# Tuning a nanobody against an InsJ-like helix-turn-helix protein

The target is an insertion element IS150 protein InsJ-like helix-turn-helix domain-containing protein from Cyanophyceae, and the binder is a 118-residue nanobody. Nothing here was measured in an experiment: structures and binding effects alike are computational predictions.

The target sequence, possibly one domain of the full protein: MSGILKIEISESEEQLRKLLKQVHEPLAKERIQVLFWIKTKQAETVNHLATLIGRHRTTGSRWLSQYRSKGLNSLLEIGKSSGRTKAIA

The starting nanobody: QVQLQESGGGLVQAGGSLRLSCAASGYSGTFNYMGWYRQAPGKEREFVAAINSGGSTSYADSVKGRFTISRDNAKNTVYLQMNSLKPEDTAVYYCAALNRENLGPFYWGQGTQVTVSS

A model of the two together, with the target as the first chain:
């Protein structure tokens, strides 16, 4: 049926709002925006979330599954490998 | 300044219909997302229906099959056709919009009252 979003967002609304202002990487910002919408009850189902982000239904679900298992920092790192540490052979 | 203005609310008997409109002013682009939320007295605001710029729609389970959302991108206007209205649909209905370039909270309208009498 509808996929009601039953995920608990640990961060406060204020914390998420501050992150939205600080994060500049577009995909990471979008993922934080998703958490904000769920925290503020602006998104209530998986299909509603898909409408908000304009992506496949599974995209939002994968982001939330990753958030639930690995926390907020995992969403900030997706889409960009760590490029600050050079491999030294 | 972006402003959203709802219209079309009113008093209607159960089983009746209303059509809500929400027009945006102060914005020349196309919103990525437009939607409707509602708040009944003593309850939290809840999602009703949404439509994105690509035409994809989403509905709350409580309104599926009775309400239809549509939009006119040229006018930056969203509509909510509400059929088979029930007393539990009584609420203030709010229009919301999101411009993806300005990520953050939605733009919100002032609301329009819908009252469904038994």
């Amino acid at each position: 049926m509808s996929g009601i979003l039953k995920i608990e967002i640990s961060e406060s609304e204020e914390q998420l709002r501050k992150l939205l202002k600080q994060v500049h990487e577009p995909l990471a910002k979008e993922r934080i925006q998703v958490l904000f919408w769920i925290k503020t009850k602006q998104a209530e189902t998986v299909n509603h979330l898909a409408t908000l982000i304009g992506r496949h239904r599974t995209t939002g679900s994968r982001w939330l599954s990753q958030y639930r298992s690995k926390g907020l920092n995992s969403l900030l790192e997706i889409g960009k490998s760590s490029g600050r540490t050079k491999a030294i052979a | 300044q972006v402003q959203l203005q709802e219209s079309g609310g009113g008093l209607v008997q159960a089983g009746g219909s209303l059509r809500l409109s929400c027009a945006a002013s102060g914005y020349s682009g196309t919103f990525n997302y437009m939607g409707w939320y509602r708040q009944a007295p003593g309850k939290e605001r809840e999602f009703v229906a949404a439509i994105n710029s690509g035409g994809s729609t989403s509905y709350a389970d409580s309104v599926k099959g009775r309400f239809t959302i549509s939009r006119d991108n040229a006018k930056n206007t969203v509509y909510l056709q509400m059929n088979s209205l029930k007393p539990e649909d009584t609420a203030v209905y709010y229009c919301a919009a999101l411009n993806r370039e300005n990520l953050g909270p939605f733009y919100w309208g002032q609301g329009t009252q819908v009252t469904v009498s038994s």

Numbering runs sequentially along each chain and does not follow an antibody scheme.

The starting design uses its three binding loops, the CDRs, along with its framework. In CDR1, Tyr33 lies against the target's His48, Thr51 and Leu52. In CDR2, Asn52 and Ser58 hydrogen-bond to the same helix. Framework residues Tyr37, Glu44 and Phe47 meet a target loop at Gln42, Lys41 and Glu44, respectively. CDR3 reaches across the target's Lys29, Gln33, Trp37, Gln42 and Leu52. Each mutant is built on the best design so far, the current lead, and compared with it.

1. The first mutant has tryptophan in place of Tyr33, which hydrogen-bonds to the target's His48 and rests against His48, Thr51 and Leu52. This binder is predicted to engage the target less tightly than the starting design does. It has no reliable modelled position, perhaps because the larger ring fits poorly and lacks tyrosine's hydroxyl.

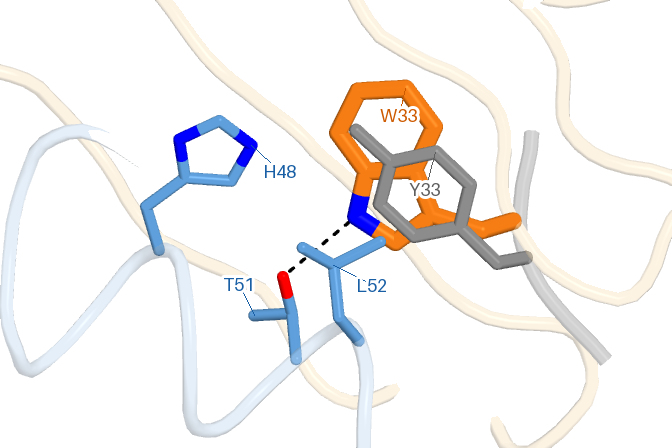
Tryptophan in place of Tyr33, with the old side chain gray, the new one orange, and target residues His48, Thr51 and Leu52 blue. Dashes in these pictures mark polar contacts in a single prediction; some don't hold up in repeat predictions, and the text doesn't count them.

2. Next come phenylalanine in place of Leu98, proline in place of Gly104 and methionine in place of Phe106. Leu98 touches the target's Trp37, the Gly104 backbone hydrogen-bonds to its Gln33, and Phe106 covers its Trp37, Gln42 and Leu52. The result is a tighter predicted binder. Phe98 spans target Gln33 and Trp37, Pro104 grazes target Arg17, and Met106 keeps target Trp37 and Gln42. The binder's Arg100 also gains a salt bridge to target Glu30. Broader packing at 98 may help, but this mutant cannot apportion credit. All three mutations carry forward.

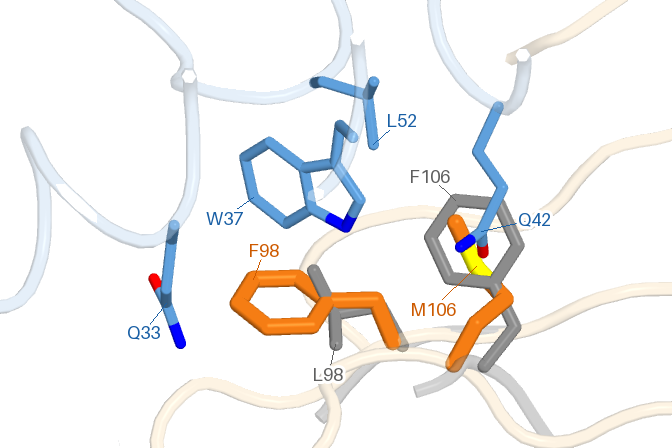
Methionine in place of Phe106 and phenylalanine in place of Leu98, with target Gln33, Trp37, Gln42 and Leu52.

3. Aspartate goes in place of Tyr33, the ring lying on the target's His48, Thr51 and Leu52. Predicted affinity decreases sharply, and the binder cannot be placed with confidence. A short, charged side chain probably cannot cover this partly nonpolar patch.

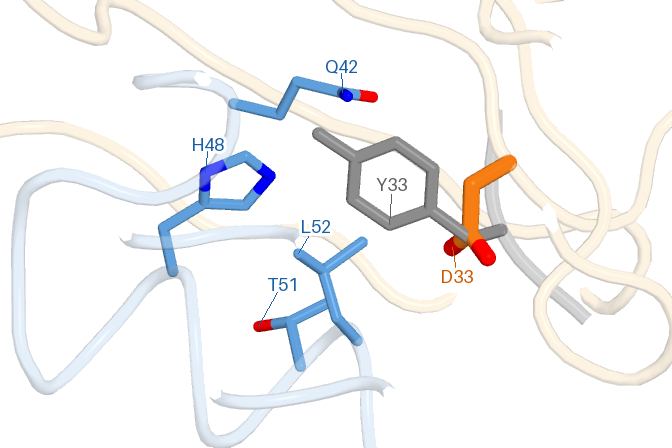
Aspartate in place of Tyr33, near target Gln42, His48, Thr51 and Leu52.

4. This mutant puts isoleucine in place of Phe98, which contacts the target's Gln33 and Trp37. Its modelled grip is looser than the current lead's. Ile98 keeps only Trp37, suggesting that a compact, branched side chain covers less of the site than a flat ring.

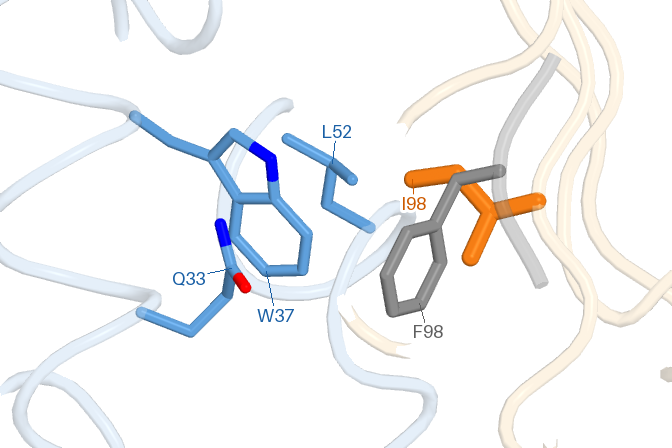
Isoleucine in place of Phe98, beside target Gln33, Trp37 and Leu52.

5. Lysine in place of Asn52 joins tyrosine in place of Phe98 and valine in place of Leu103. Asn52 touches target Thr51 and hydrogen-bonds to its backbone, Phe98 meets target Gln33 and Trp37, and Leu103 leans on target Leu20. The computed outcome is a large loss of engagement. No dependable bound arrangement emerges, so the contacts cannot say which mutation is responsible.

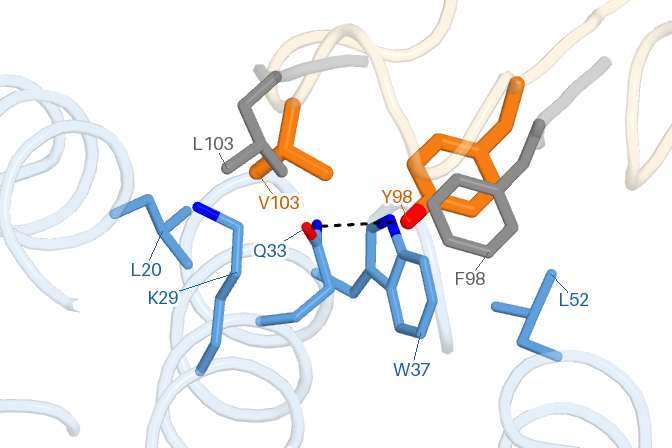
Valine in place of Leu103 and tyrosine in place of Phe98, with target Leu20, Lys29, Gln33 and Trp37.

6. Leucine in place of Phe98 restores the starting residue where the ring meets target Gln33 and Trp37. In predicted binding, the advantage goes to the current lead. Leu98 touches only Trp37, and the binder's Pro105 loses contact with target Phe36. This isolates one mutation from mutant 2 and suggests that the ring contributes in its own right.

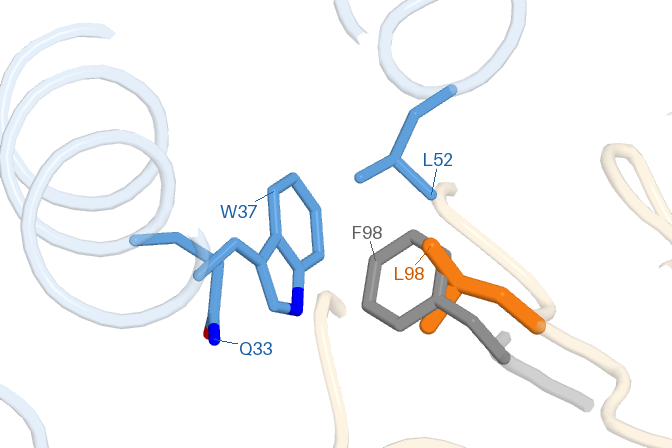
Leucine in place of Phe98, beside target Gln33, Trp37 and Leu52.

7. Isoleucine in place of Tyr33 offers a purely hydrophobic side chain to the target's His48, Thr51 and Leu52. The binder bearing it is expected to engage far less tightly than the current lead. Its placement is uncertain, and hydrophobicity alone seems insufficient here.

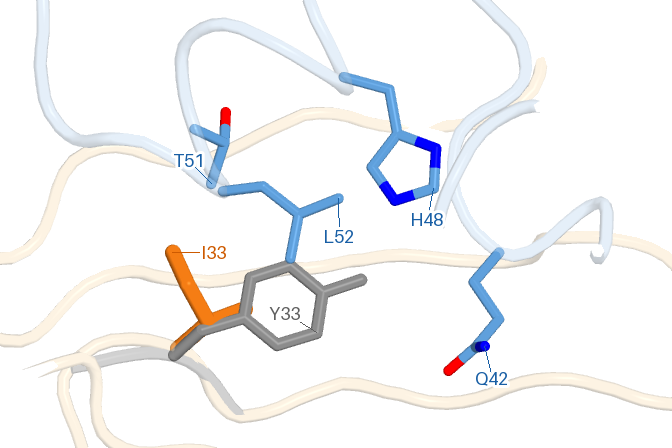
Isoleucine in place of Tyr33, laid onto the earlier design's pose near target His48, Thr51 and Leu52.

8. Under evaluation are serine in place of Asn52, asparagine in place of Ser56 and asparagine in place of Arg100. Asn52 hydrogen-bonds to the backbone of target Thr51, Ser56 brushes that residue, and Arg100 pairs with target Glu30. The result is a much looser predicted binder, with no trustworthy pose. Losing the hydrogen bond or the salt bridge could matter, but the effects cannot be separated.

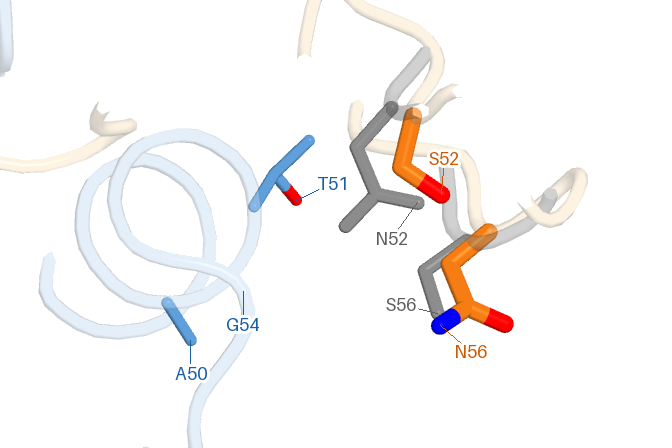
Serine in place of Asn52 and asparagine in place of Ser56, overlaid on the earlier pose with target Ala50, Thr51 and Gly54.

9. Serine goes in place of Asn102, a CDR3 residue with no consistent target contact. Predicted affinity increases, and the mutation joins the current lead. Ser102 makes no lasting contact either, so the interface does not explain the gain, though an effect on loop shape is possible.

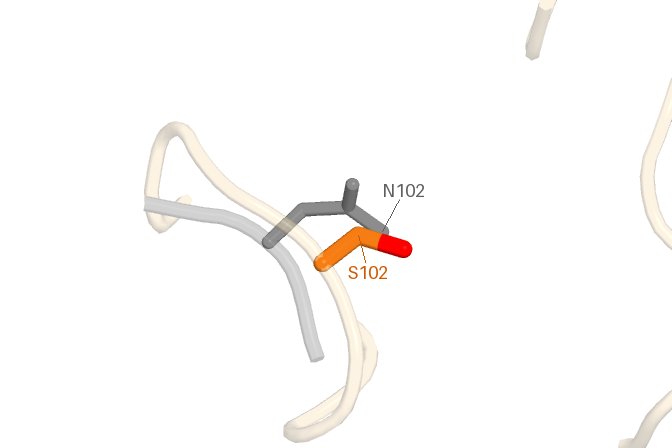
Serine in place of Asn102, with no target residue close enough to draw.

10. Aspartate in place of Tyr33 is now tried alongside Ser102, with the tyrosine still on target His48, Thr51 and Leu52 beforehand. The predicted grip is far looser than before. As in mutant 3, no clear binding position emerges, consistent with a need for the ring.

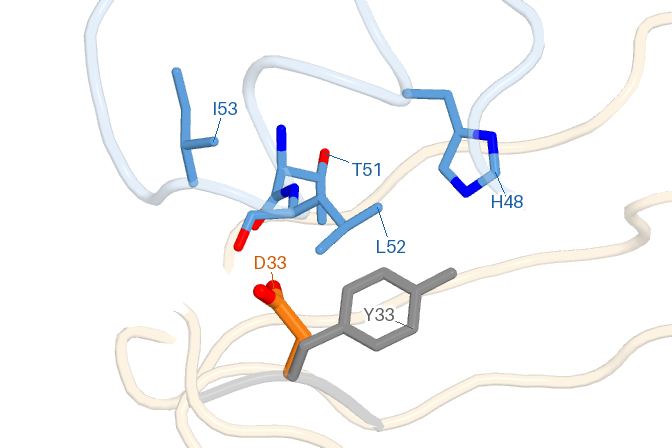
Aspartate in place of Tyr33, superimposed on the earlier pose with target His48, Thr51, Leu52 and Ile53.

11. Threonine in place of Ser28 alters a CDR1 position that has no stable hold on the target. The computed outcome is essentially no change, and the current lead stays. Thr28 likewise makes no regular contact, which may explain the tolerance. The binder's Arg100 comes near the similarly charged target Arg55, without evident net cost.

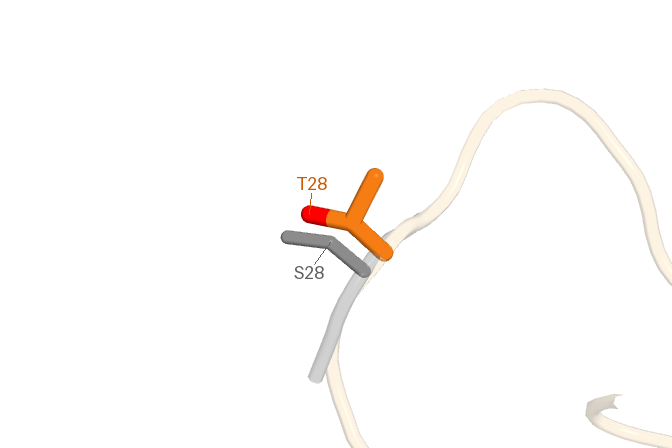
Threonine in place of Ser28, with no target residue near enough to show.

12. Leucine in place of Phe98 returns, this time with Ser102 present, replacing the ring against target Gln33 and Trp37. The prediction favors the current lead by a wide margin. Leu98 retains only Trp37, the binder's Pro105 leaves target Phe36 and Trp37, and its Arg45 loses a hydrogen bond to the backbone of target Thr40. The ring may help seat other parts of the binder.

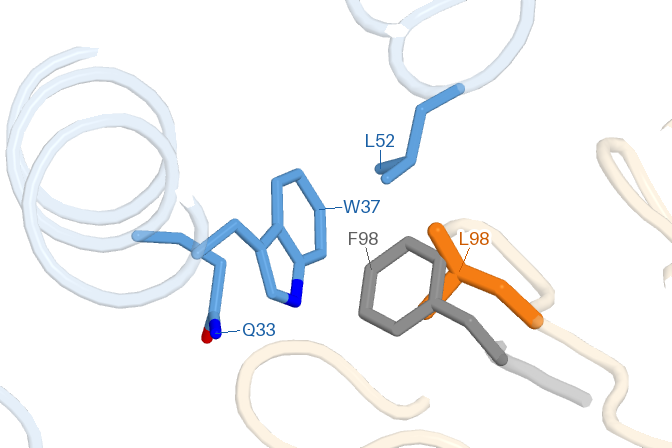
Leucine in place of Phe98, with target Gln33, Trp37 and Leu52.

13. This mutant has aspartate in place of Pro105, which sits against the target's Phe36 and Trp37. It is predicted to engage far more tightly than the current lead, and takes over that role. Asp105 forms a salt bridge with target Arg17. Elsewhere, Arg45 gains a hydrogen bond to the backbone of target Lys41, Ser58 gains one to target Thr51, and Met106 settles against target Trp37, while Phe98 leaves target Gln33. Pairing opposite charges probably outweighs the packing given up.

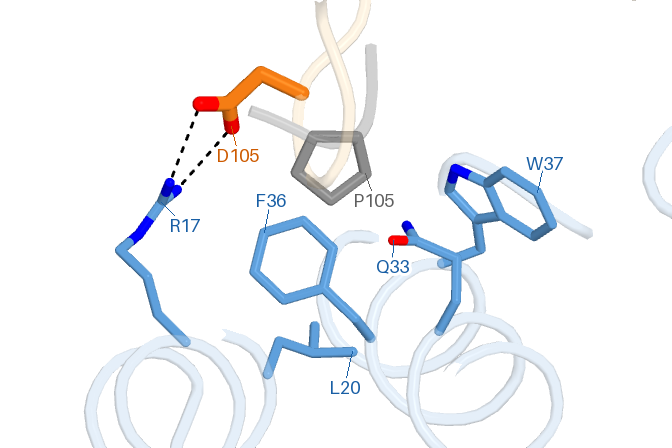
Aspartate in place of Pro105, among target Arg17, Leu20, Gln33, Phe36 and Trp37.

14. Next is threonine in place of Leu103, which now only skims the target's Gln33 and Trp37. The result is a looser predicted binder than the current lead. Thr103 has no persistent contact, although Phe98 regains target Gln33. Even leucine's light touch may be useful, or the branched, polar replacement may shift the loop.

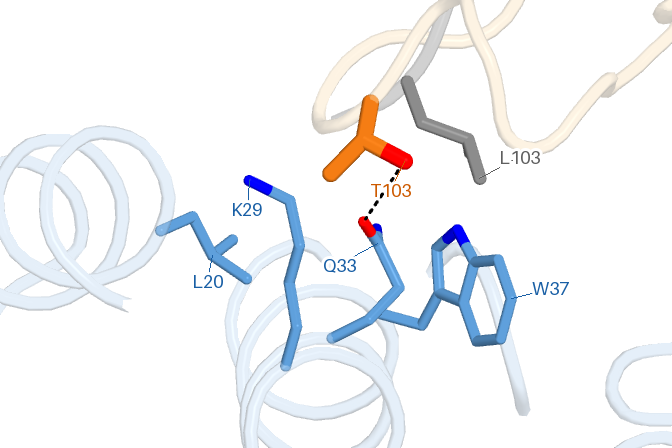
Threonine in place of Leu103, near target Leu20, Lys29, Gln33 and Trp37.

15. Phenylalanine in place of Tyr33 removes just the hydroxyl from a residue that hydrogen-bonds to target His48 and lies on His48, Thr51 and Leu52. Computed affinity decreases. Phe33 contacts target Trp37 and Leu52, while the binder's Tyr37 and Arg45 lose their hydrogen bonds to target His48 and the Lys41 backbone, respectively. Phe98 regains target Gln33. The hydroxyl appears to hold the ring in position against the histidine.

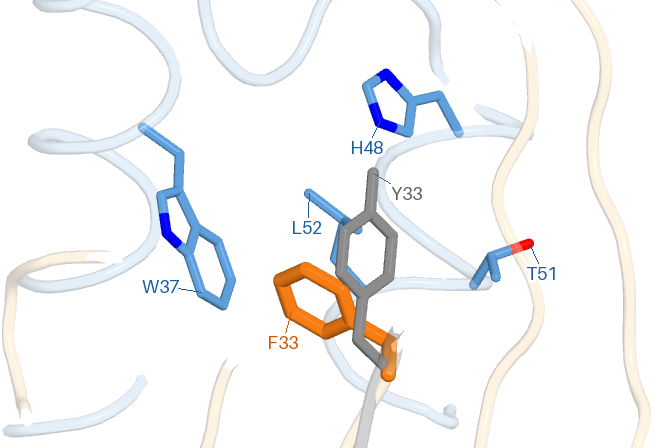
Phenylalanine in place of Tyr33, with target Trp37, His48, Thr51 and Leu52.

16. Glycine in place of Pro104 comes with isoleucine in place of Asp105 and phenylalanine in place of Met106. Pro104 touches target Phe36 and makes a backbone hydrogen bond to target Gln33, Asp105 pairs with target Arg17, and Met106 meets target Trp37 and Gln42. The modelled grip is much looser than before. Gly104 hydrogen-bonds to target Trp37, Ile105 rests on target Phe36, and Phe106 meets target Gln42 and Leu52. Leu103 gains target Lys29 and Gln33, but Arg45 releases the target backbone at Thr40 and Lys41. The missing salt bridge is a plausible cause, though it is not tested alone here.

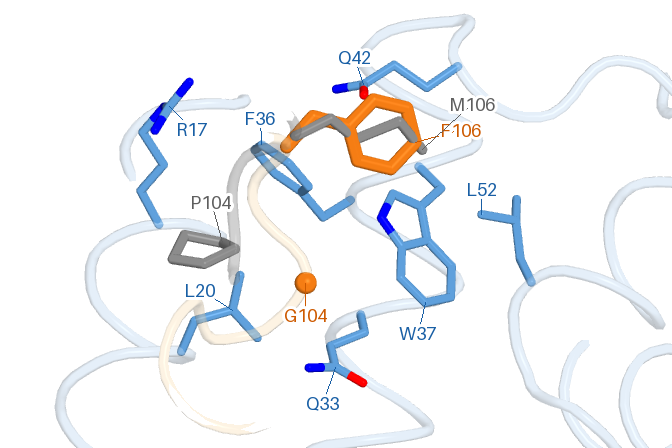
Glycine in place of Pro104 and phenylalanine in place of Met106, with target Gln33, Phe36, Trp37, Gln42 and Leu52.

17. Arginine goes in place of Phe98, which in the current lead nestles against target Trp37 and Leu52. The predicted outcome is a large loss. Arg98 keeps Trp37 and hydrogen-bonds to the Leu52 backbone. Leu103 and Met106 gain packing on target Gln33 and Leu52, respectively, while Arg45 loses its bond to target Lys41. A flexible, charged side chain probably suits this hydrophobic site poorly, despite the added contacts.

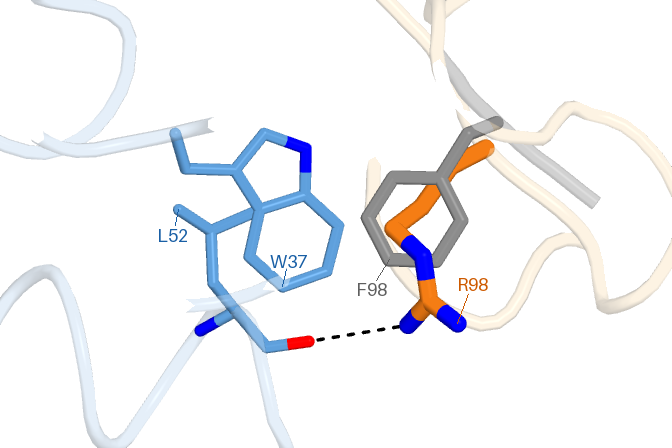
Arginine in place of Phe98, beside target Trp37 and Leu52.

18. This mutant combines leucine in place of Phe98, isoleucine in place of Leu103 and glutamate in place of Asp105. Phe98 lies on target Trp37 and Leu52, Leu103 grazes target Gln33 and Trp37, and Asp105 pairs with target Arg17. The predicted advantage goes strongly to the current lead. Glu105 keeps the salt bridge and Ile103 presses on target Gln33 and Trp37, but Leu98 retains only Trp37. Pro104's backbone hydrogen bond moves from target Gln33 to Trp37, and Arg45 lets go of target Thr40 and Lys41. Earlier mutants make Leu98 a likely contributor, without clearing the other mutations.

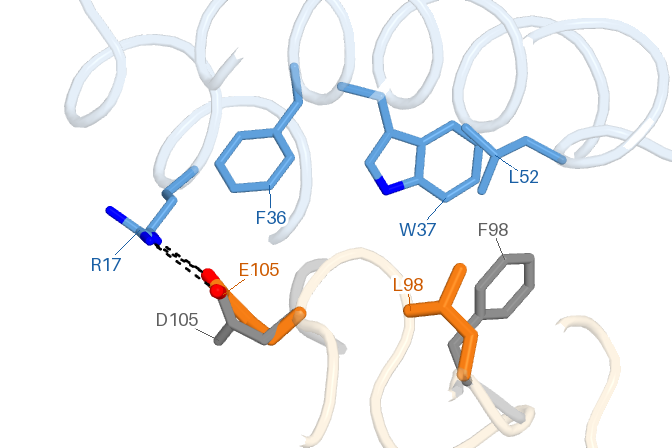
Leucine in place of Phe98 and glutamate in place of Asp105, with target Arg17, Phe36, Trp37 and Leu52.

The best design overall is mutant 13, which carries Phe98, Ser102, Pro104, Asp105 and Met106. It is predicted to bind far better than the start, and its interface is modelled with confidence.

Its sequence: QVQLQESGGGLVQAGGSLRLSCAASGYSGTFNYMGWYRQAPGKEREFVAAINSGGSTSYADSVKGRFTISRDNAKNTVYLQMNSLKPEDTAVYYCAAFNRESLPDMYWGQGTQVTVSS

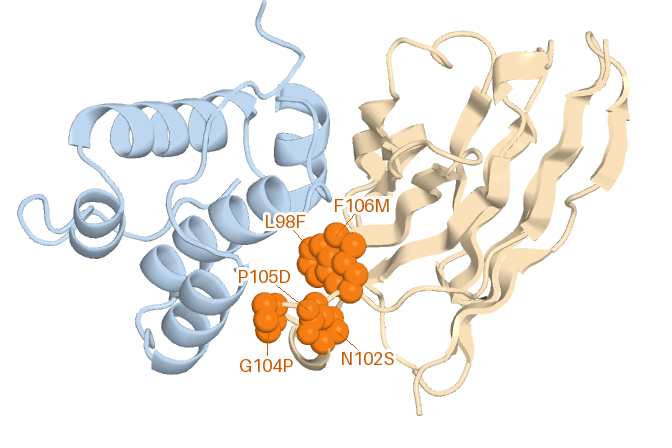
The whole final complex, with the target pale blue, the binder pale orange and side chains that differ from the start as orange spheres.

So what does this target want? The predictions favor tyrosine at binder position 33, with a ring to cover the target's His48, Thr51 and Leu52 and a hydroxyl to bond with His48. They favor phenylalanine at 98 against target Trp37 and Leu52, and aspartate at 105 opposite target Arg17. Pro104 and Met106 add contacts nearby, though neither is tested alone. Serine beats asparagine at 102 for reasons the contacts leave open.

The rest of the modelled interface comes from unchanged residues. Framework Tyr37, Phe47 and Trp108 supply aromatic surfaces around the target's Gln42, Glu44 and His48, and Arg45 hydrogen-bonds to the target backbone at Thr40 and Lys41. The small polar residues Asn52 and Ser58 hydrogen-bond to target Thr51.

The predictions argue against aspartate or isoleucine at binder position 33, and less strongly against phenylalanine or tryptophan there. They also disfavor leucine, isoleucine or arginine at 98 and threonine at 103. Replacing Asn52 or Asp105 deserves caution, although that evidence comes from combined mutations. Above all, they favor keeping the rings of Tyr33 and Phe98 in place while giving the target's Arg17 an aspartate to pair with.